The target was the PRC barrel domain of ribosome maturation factor RimM from Carboxydothermus hydrogenoformans.

Target sequence: ENEFYLFQLKGLTVYDLNYQKIGVVRTVLKNPANDLLVIDTIHDKELLLPFIKVFVKEVNLPEGFIKVELLPGM

Starting antibody Fv, numbered sequentially along each chain: VH: QVQLQESGPGLVKPSETLSVTCTVSGGSISRSYDQWGWIRQPPGKGLEWIGSIFNYGIPNYNPSLKSRVTISVDTSKNQFSLKLSSVTAADTAVYYCARITLVTDYEEDPSATEITDHWGQGTLVTVSS VL: DIQMTQSPSTLSASVGDSVTITCRASQSIDSYLAWYQQKPGKAPKLLIYKASTLHSGVPSRFSGSGSGTEFTLTISSLQPDDFATYYCQQNYDGTYTFGQGTKLEIK

Computed backbone of the complex, before any changes:
């Protein structure tokens, strides 16, 4: 289990499990229940994604990306 | 816009399971940060949060009710439901379904807070022997 | 878990009065507090979130303040439509505890 400071997540590229780009982390929102990634998607839309292991499968700070698995319909 | 409607039997026998379903319209159960929740109010008394569920199937329950509560979501039907087992007269209440969503604040220290912005009209469930 | 205590339980006032309702948390909840209005036979309506921010469409005579453990809802220049029951709710720890309610009655 890796722990991350929230500021380290800003600017990371977001990929799906097939390494297809979803977007870029613009910022992180603090929330007592779950912190949330604010992702500017490749379709010029905003996606708020809970920063939890259900969705976040890998955080790779050296290579500058986060790999996520979204649920169908998300 | 988003509307919620409770449905289910209005009468339940003691020791049985209370079951209520909420149908969502004018929107969908699609955002990963929304919670779909249940709140109850015994006649003449205050509000009690029962629990909620995210669309990815993880629930969050009131600790005082946790042993008797199951909340489930069916995104394909745009519905979520409450089951409360082993009911007694103390479980007689109006049951509300609701959406818990987030309001974001991008100023200074970016944050989000939960609000319960949409409520169903409520349905009375009576536990009667 | 976090307990929320409202005072007073019942408050009598006249149209045009200003009233204050208080809510006390058993531990610090920062500013993660909401206020709801409920009329008989109706679902609650969100008034204020994050202690002091008015929800869309709520008249400016409603105001909220506080942080930590002590919070207030103030209604200035009461209107007939304001006679209702008011609830605070914490949304700090994922358990969403409500206060017991304050009934605002016409004098």
């Amino acid at each position: 289990e890796n722990e991350f400071y929230l500021f380290q997540l800003k600017g990371l590229t977001v990929y799906d499990l097939n390494y297809q780009k979803i977007g870029v982390v613009r910022t992180v929102l603090k929330n007592p229940a779950n912190d949330l990634l604010v992702i500017d998607t490749i379709h010029d839309k905003e996606l708020l994604l809970p920063f939890i292991k259900v969705f976040v499968k890998e955080v790779n700070l050296p290579e500058g990306f986060i790999k996520v698995e979204l649920l169908p319909g998300m | 816009q988003v509307q919620l409607q409770e449905s289910g039997p209005g009468l339940v026998k003691p020791s049985e399971t209370l079951s209520v379903t909420c149908t969502v319209s004018g929107g969908s159960i699609s955002r990963s940060y929304d919670q779909w929740g249940w709140i109850r109010q015994p006649p003449g008394k205050g509000l009690e949060w029962i629990g909620s569920i995210f669309n990815y199937g993880i629930p969050n329950y009131n600790p005082s009710l946790k042993s008797r509560v199951t909340i489930s979501v069916d995104t394909s039907k745009n519905q979520f439901s409450l089951k409360l087992s082993s009911v007694t007269a103390a479980d007689t209440a109006v049951y509300y379904c609701a959406r818990i969503t987030l309001v974001t604040d991008y100023e200074e220290d970016p944050s989000a807070t939960e609000i319960t912005d949409h409520w169903g009209q409520g349905t009375l469930v009576t536990v009667s022997s | 878990d976090i307990q929320m205590t409202q005072s007073p339980s019942t408050l009598s006032a006249s149209v045009g009065d200003s009233v204050t309702i208080t809510c006390r948390a058993s531990q610090s909840i920062d500013s993660y507090l909401a206020w709801y209005q409920q009329k008989p036979g109706k679902a609650p309506k969100l008034l204020i979130y994050k202690a002091s921010t008015l929800h869309s469409g709520v008249p400016s005579r409603f105001s909220g303040s506080g942080s930590g453990t002590e919070f207030t809802l103030t209604i200035s220049s009461l209107q007939p439509d304001d006679f209702a029951t008011y609830y605070c709710q914490q949304n700090y720890d994922g358990t969403y505890t409500f206060g017991q309610g304050t009934k605002l009655e016409i004098k």

All structures and binding effects here were computed, not measured, so however plausible, they remain predictions.

## Candidate 1

The mutations were heavy tyrosine 56 to serine, serine 111 to histidine and threonine 113 to serine. Tyr56, in CDR-H2, lay against target Ile52, Val54, Phe55 and Leu71, while the two CDR-H3 residues only brushed the target's Leu29 to Asn31 stretch.

The predicted interaction lost much strength against the baseline, the starting design. No reliable pose emerged. Removing an aromatic ring from a hydrophobic patch was the likeliest cause, though not separable from the other mutations.

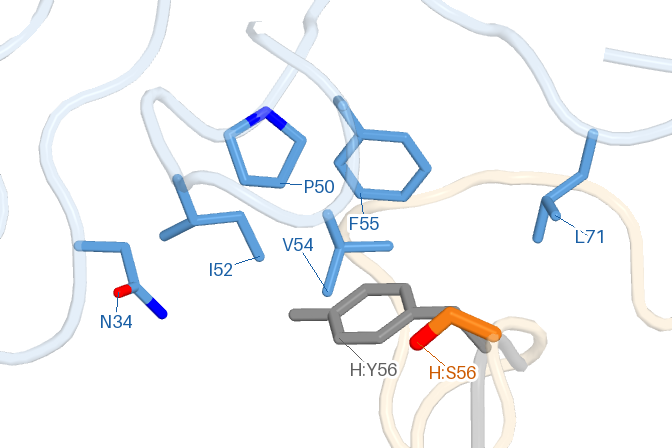
Heavy tyrosine 56 to serine near target Ile52, Val54, Phe55 and Leu71, with the old side chain gray, the new one orange and target residues blue. Each close-up shows one of several predicted models, with close polar atoms joined by dashes; only those that persist from model to model count as bonds in the text.

## Candidate 2

This combined heavy serine 32 to isoleucine, tyrosine 56 to arginine and threonine 104 to arginine. Ser32, in CDR-H1, hydrogen-bonded to the target's Leu48 backbone and touched Pro50, Phe55 and Met74. Tyr56 covered its hydrophobic patch, and Thr104 met target Leu29.

Predicted binding strength seemed far lower than the baseline's. The complex again could not be placed confidently, perhaps because both arginines brought charge to nonpolar surfaces.

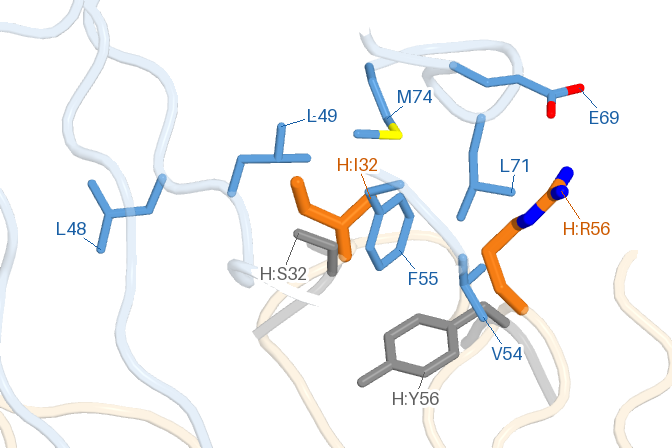
Heavy serine 32 to isoleucine and tyrosine 56 to arginine, with target Leu48, Phe55, Leu71 and Met74.

## Candidate 3

Heavy proline 110 went to tryptophan and serine 111 to glutamate. Pro110 shared a backbone hydrogen bond with target Lys30, and Ser111 grazed Leu29 and Lys30.

The variant was expected to bind much less tightly than the baseline. Trp110 kept the bond and reached target Thr27, and Glu111 leaned on Lys30. However, heavy Asp109 lost its salt bridge to Lys30 and heavy Glu114 its hydrogen bond to Asn31, suggesting a disturbed CDR-H3.

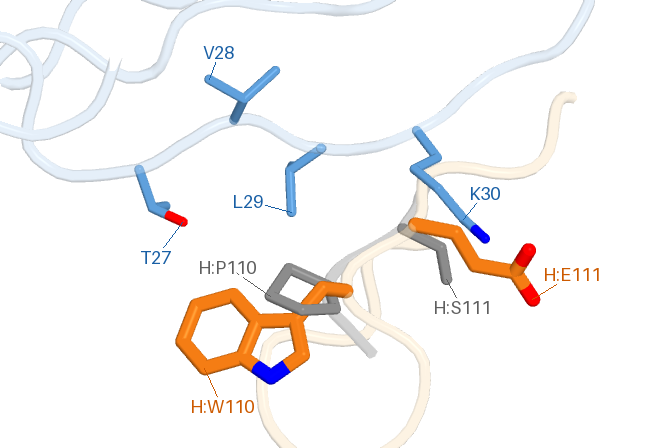
Heavy proline 110 to tryptophan and serine 111 to glutamate beside target Thr27 to Lys30.

## Candidate 4

Heavy serine 32 to isoleucine was paired with asparagine 55 to tyrosine. Ser32 held the target's Leu48 backbone, and Asn55, in CDR-H2, hardly reached target Leu71.

The modelled interaction gained strength over the baseline, and both mutations were carried forward. Ile32 rested on target Met74, while Tyr55 stayed peripheral. Heavy Tyr33 took over the Leu48 backbone bond and heavy Ile58 met target Val54. The added hydrophobic contact may have outweighed losses that included the Asp109 salt bridge.

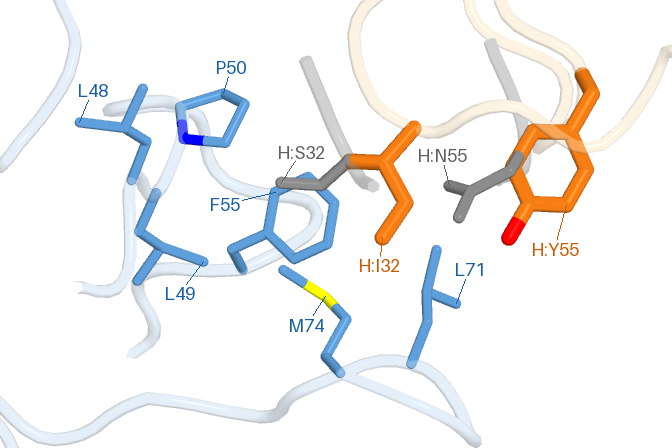
Heavy serine 32 to isoleucine and asparagine 55 to tyrosine, with target Leu48, Leu71 and Met74.

## Candidate 5

The mutations were heavy tyrosine 106 to leucine and proline 110 to lysine. Tyr106 touched target Leu29 and Val38 and hydrogen-bonded to Glu46. Pro110 now only skimmed Thr27 to Lys30.

Computed binding strength seemed about level with the baseline, which stayed unchanged. Leu106 retained just the Leu29 contact, Lys110 contributed little, and heavy Ala112 settled against Leu29. Covering that leucine apparently mattered more than bonding to Glu46.

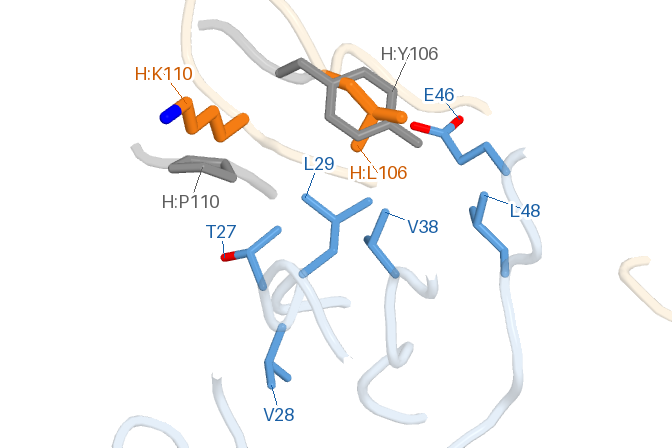
Heavy tyrosine 106 to leucine and proline 110 to lysine, with target Thr27, Leu29, Val38 and Glu46.

## Candidate 6

Heavy tyrosine 55 became histidine and alanine 112 became tyrosine. Tyr55 grazed target Leu71, while Ala112, in CDR-H3, touched Asn31 and shared a backbone hydrogen bond with Lys30.

This variant was predicted to bind more tightly and became the baseline. The pose shifted. Tyr112 spread across target Leu29, Lys30, Asn31 and Leu36, keeping the Lys30 bond and adding hydrogen bonds to Asn31 and the Asn34 backbone. His55 only brushed target Gly73, so the likelier contributor was Tyr112, whose ring and hydroxyl suited this partly polar surface.

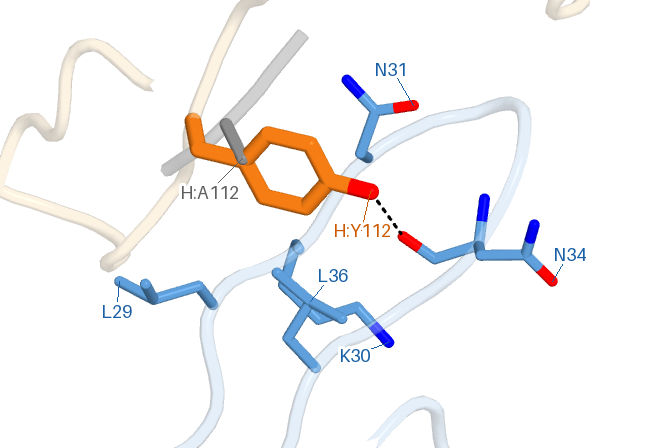
Heavy alanine 112 to tyrosine among target Leu29, Lys30, Asn31, Asn34 and Leu36.

## Candidate 7

This combined heavy isoleucine 32 to glutamine, heavy histidine 55 to tyrosine and light tyrosine 96 to phenylalanine. Ile32 now lay against target Glu46 and Leu48, His55 skimmed Gly73, and light Tyr96 had no lasting target contact.

The predicted interaction gained strength over the baseline, and all three mutations were kept. Gln32 hydrogen-bonded to the target backbone at Glu46 and Leu48 while resting on Leu47 and Leu48. Heavy Tyr56 also touched Leu71 again. Tyr55 stayed marginal and Phe96 made no steady contact, so an amide pairing with an exposed strand was the most plausible explanation.

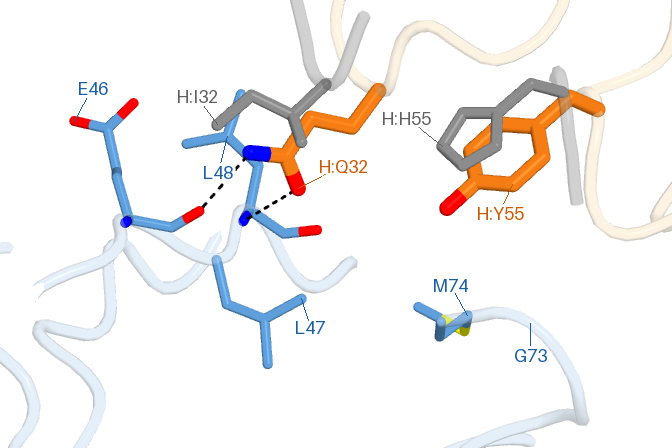
Heavy isoleucine 32 to glutamine and histidine 55 to tyrosine, with target Glu46, Leu47, Leu48 and Gly73.

## Candidate 8

Heavy tyrosine 106 went to threonine and light tyrosine 32 to aspartate. The former covered target Thr27 and Leu29, and the latter, in CDR-L1, sat against Pro32.

Modelled binding strength seemed far below the baseline's. Thr106 made no stable contact, light Asp32 scarcely reached the proline, and heavy Thr104 lost Leu29. Unlike the earlier leucine at 106, these short polar residues probably left nonpolar surface uncovered.

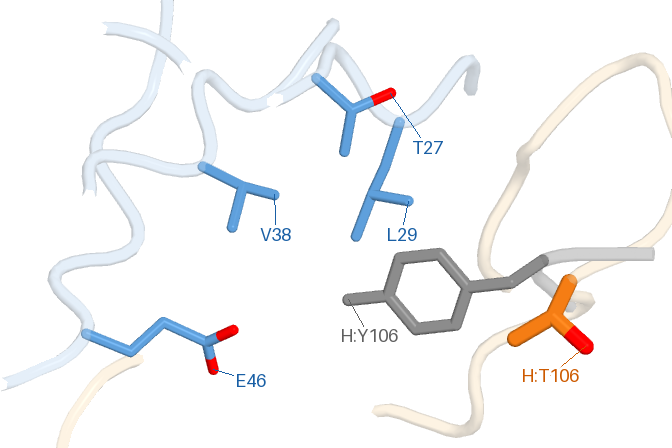
Heavy tyrosine 106 to threonine, with target Thr27, Leu29, Val38 and Glu46.

## Candidate 9

The mutations were heavy proline 110 to lysine, serine 111 to leucine and tyrosine 112 to serine. Pro110 bonded to the target's Lys30 backbone, Ser111 touched Lys30, and Tyr112 spanned Leu29 to Asn31, Asn34 and Leu36.

The variant was expected to bind far less tightly than the baseline. Lys110 and Leu111 preserved their predecessors' contacts. Ser112 hydrogen-bonded to Lys30 and Asn31 but lacked the ring's packing, which polar bonds apparently could not replace.

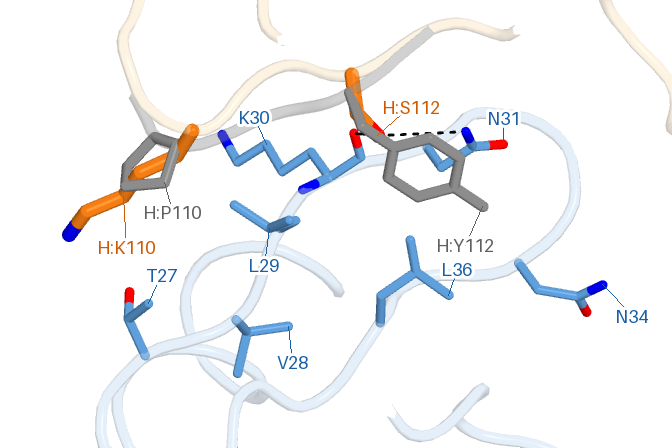
Heavy tyrosine 112 to serine and proline 110 to lysine, with target Leu29, Lys30, Asn31 and Leu36.

## Candidate 10

Heavy serine 111 became threonine and tyrosine 112 became alanine. Ser111 rested on target Lys30, and Tyr112 filled the surface between Leu29 and Leu36.

The computed interaction was much weaker than the baseline's. Thr111 made only glancing contact. Ala112 kept its backbone bonds and Leu29 but missed Asn34 and Leu36, and heavy Gln32 let go of target Leu48. Losing the ring may have loosened the wider interface.

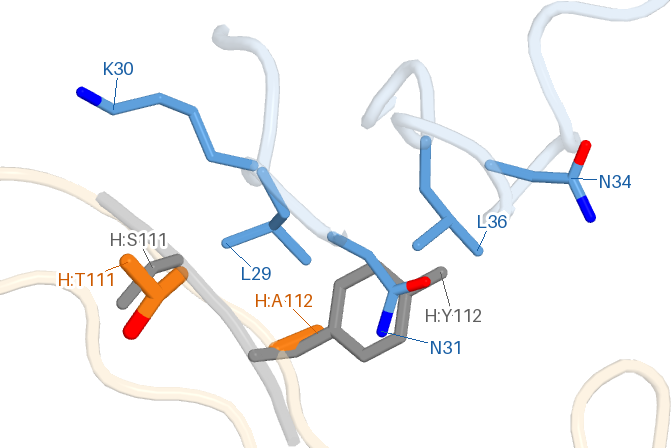
Heavy tyrosine 112 to alanine and serine 111 to threonine, with target Leu29, Lys30, Asn34 and Leu36.

## Candidate 11

This combined heavy tyrosine 55 to leucine, proline 110 to lysine and serine 111 to leucine. Tyr55 brushed target Gly73 and Met74, while the other two engaged Lys30.

Predicted binding strength seemed far lower than the baseline's. Leu55 had no steady contact, and the Lys30 contacts survived. Heavy Gln32 and Tyr33 both lost their hydrogen bonds to target Glu46, hinting at an indirect effect on CDR-H1. The mutated residues' own contacts did not explain so large a drop.

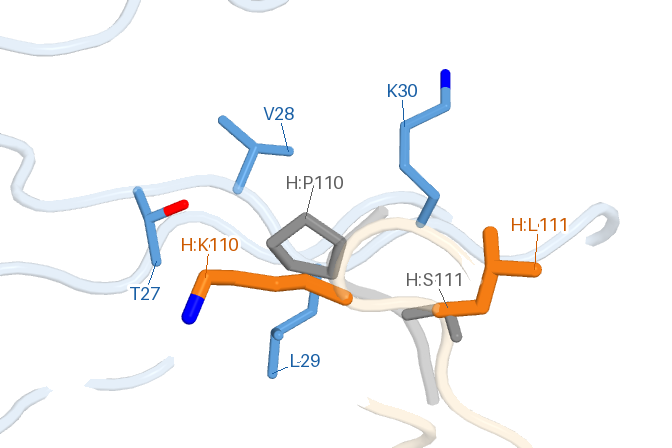
Heavy proline 110 to lysine and serine 111 to leucine beside target Thr27 to Lys30.

## Candidate 12

Heavy tyrosine 56 went to aspartate and tyrosine 112 to leucine. Tyr56 lay on target Phe55, Leu71 and Met74, and Tyr112 on the Leu29 to Leu36 surface.

The variant was predicted to bind much less tightly than the baseline, and it yielded no trustworthy pose. Aspartate probably suited the hydrophobic patch poorly, while leucine had no hydroxyl to offer Asn34.

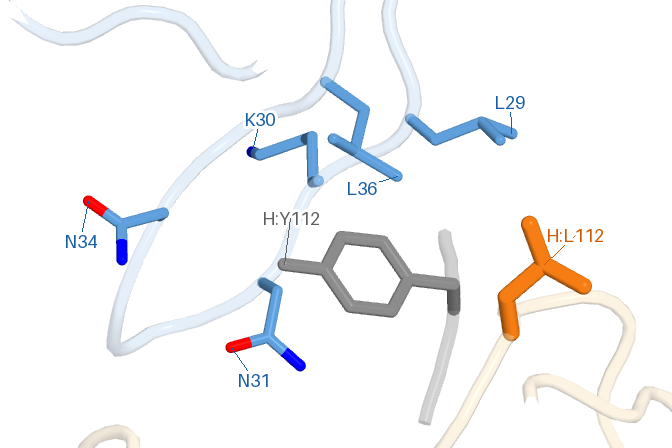
Heavy tyrosine 112 to leucine, overlaid on the earlier design's pose, with target Leu29, Asn34 and Leu36.

## Candidate 13

The mutations were heavy tyrosine 55 to aspartate and tyrosine 112 to alanine. Tyr55 skimmed target Gly73 and Met74, while Tyr112 reached from Leu29 to Asn34 and Leu36.

The modelled interaction lost much strength against the baseline. Asp55 made no lasting contact, Ala112 again fell short of Asn34 and Leu36, and heavy Gln32 lost both bonds to the target backbone. Heavy Tyr106 regained target Val38 and Glu46, seemingly too little to compensate.

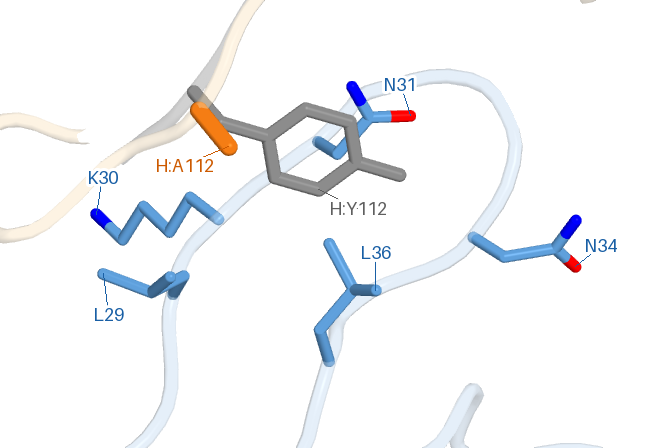
Heavy tyrosine 112 to alanine, with target Leu29, Lys30, Asn31, Asn34 and Leu36.

## Candidate 14

Heavy tyrosine 33 became asparagine, tyrosine 56 arginine and tyrosine 112 isoleucine. Tyr33 hydrogen-bonded to target Glu46 and touched Leu48. Tyr56 covered the Phe55 patch and Tyr112 the surface around Asn31.

Computed binding strength seemed far below the baseline's, and the pose was unresolved. Removing three contacting rings together probably left too little to anchor the antibody.

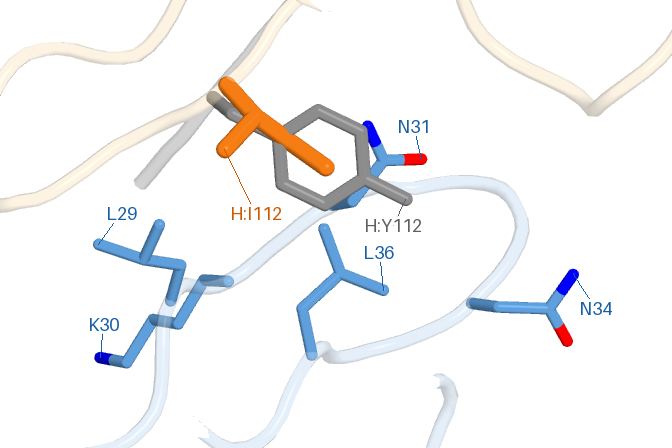
Heavy tyrosine 112 to isoleucine, with target Leu29, Asn31, Asn34 and Leu36.

## Candidate 15

Heavy glutamine 32 and serine 111 both went to phenylalanine. Gln32 bonded to the target backbone at Glu46 and Leu48, and Ser111 touched Lys30.

The variant was expected to bind far less tightly than the baseline. Phe111 still met Lys30, but Phe32 lay on target Pro50, Phe55 and Met74. Heavy Tyr56 lost Met74 and heavy Ile58 lost Phe55, suggesting that the new ring competed with its neighbors while giving up glutamine's hydrogen bonds.

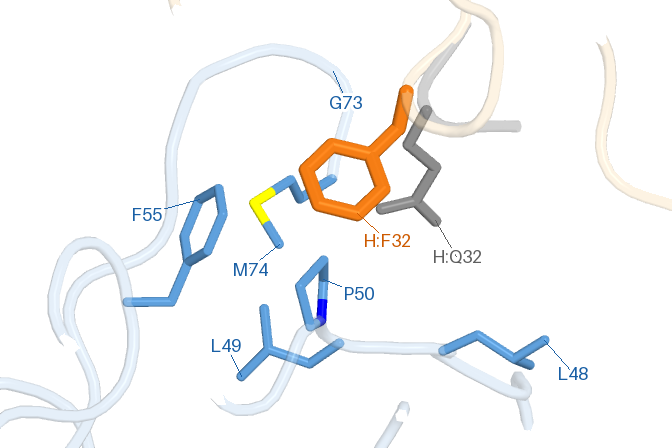
Heavy glutamine 32 to phenylalanine, with the old binder overlaid on the new pose, near target Leu48, Pro50, Phe55 and Met74.

## Candidate 16

This combined heavy tyrosine 56 to arginine, heavy tyrosine 112 to lysine and light aspartate 93 to glutamate. The tyrosines covered the target's Phe55 and Leu29 patches respectively, and Asp93, in CDR-L3, grazed Ala33.

The predicted interaction was far weaker than the baseline's, with no dependable pose. Flexible, charged side chains were probably poor substitutes for rings on these surfaces.

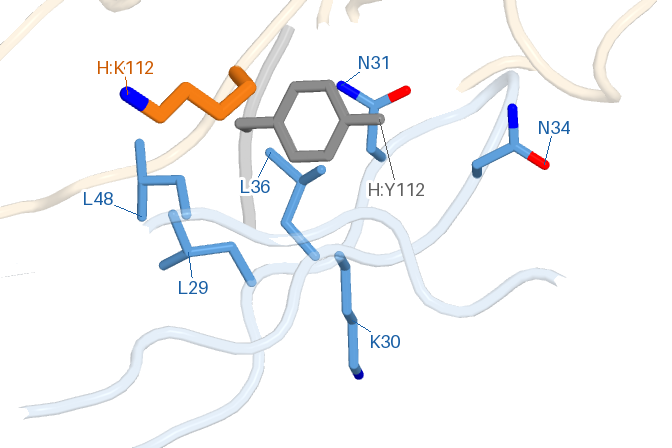
Heavy tyrosine 112 to lysine, with target Leu29, Lys30, Asn31, Asn34 and Leu36.

## The final design and the target's preferences

Candidate 7 was the best overall, with a confidently modelled interface and far stronger predicted binding than the start. It carried heavy serine 32 to glutamine, asparagine 55 to tyrosine and alanine 112 to tyrosine, plus light tyrosine 96 to phenylalanine.

Final sequence: VH: QVQLQESGPGLVKPSETLSVTCTVSGGSISRQYDQWGWIRQPPGKGLEWIGSIFYYGIPNYNPSLKSRVTISVDTSKNQFSLKLSSVTAADTAVYYCARITLVTDYEEDPSYTEITDHWGQGTLVTVSS VL: DIQMTQSPSTLSASVGDSVTITCRASQSIDSYLAWYQQKPGKAPKLLIYKASTLHSGVPSRFSGSGSGTEFTLTISSLQPDDFATYYCQQNYDGTFTFGQGTKLEIK

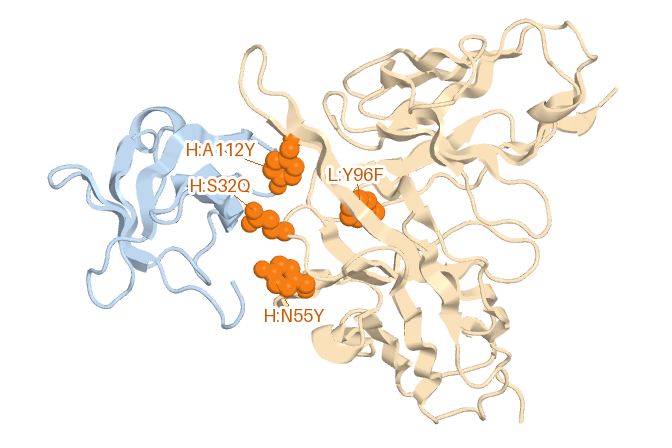
The final complex, with the target pale blue, the binder pale orange and side chains differing from the start as orange spheres.

Since mutations always came in groups, each position's role was an inference. The predictions favored two aromatic anchors. Heavy Tyr56, helped by Ile58, covered the hydrophobic patch around target Phe55 and Leu71, and every candidate that replaced it lost a reliable pose. Heavy Tyr112 combined packing on target Leu29 and Leu36 with a hydrogen bond to the Asn34 backbone.

They also favored glutamine at heavy 32 to pair with the target backbone at Glu46 and Leu48, with heavy Tyr33 alongside. Heavy 106 appeared to need a sizeable nonpolar surface over target Leu29, and light Tyr32 and Tyr92 supplied rings against target Pro32.

The predictions argued against small, aliphatic or charged replacements for heavy Tyr112, polar or charged replacements for heavy Tyr56, phenylalanine at heavy 32, and shortening the tyrosines at heavy 106 and light 32 to polar residues. No candidate that altered heavy 110 or 111 was predicted to improve binding, so the proline and serine beside target Lys30 seemed best left alone.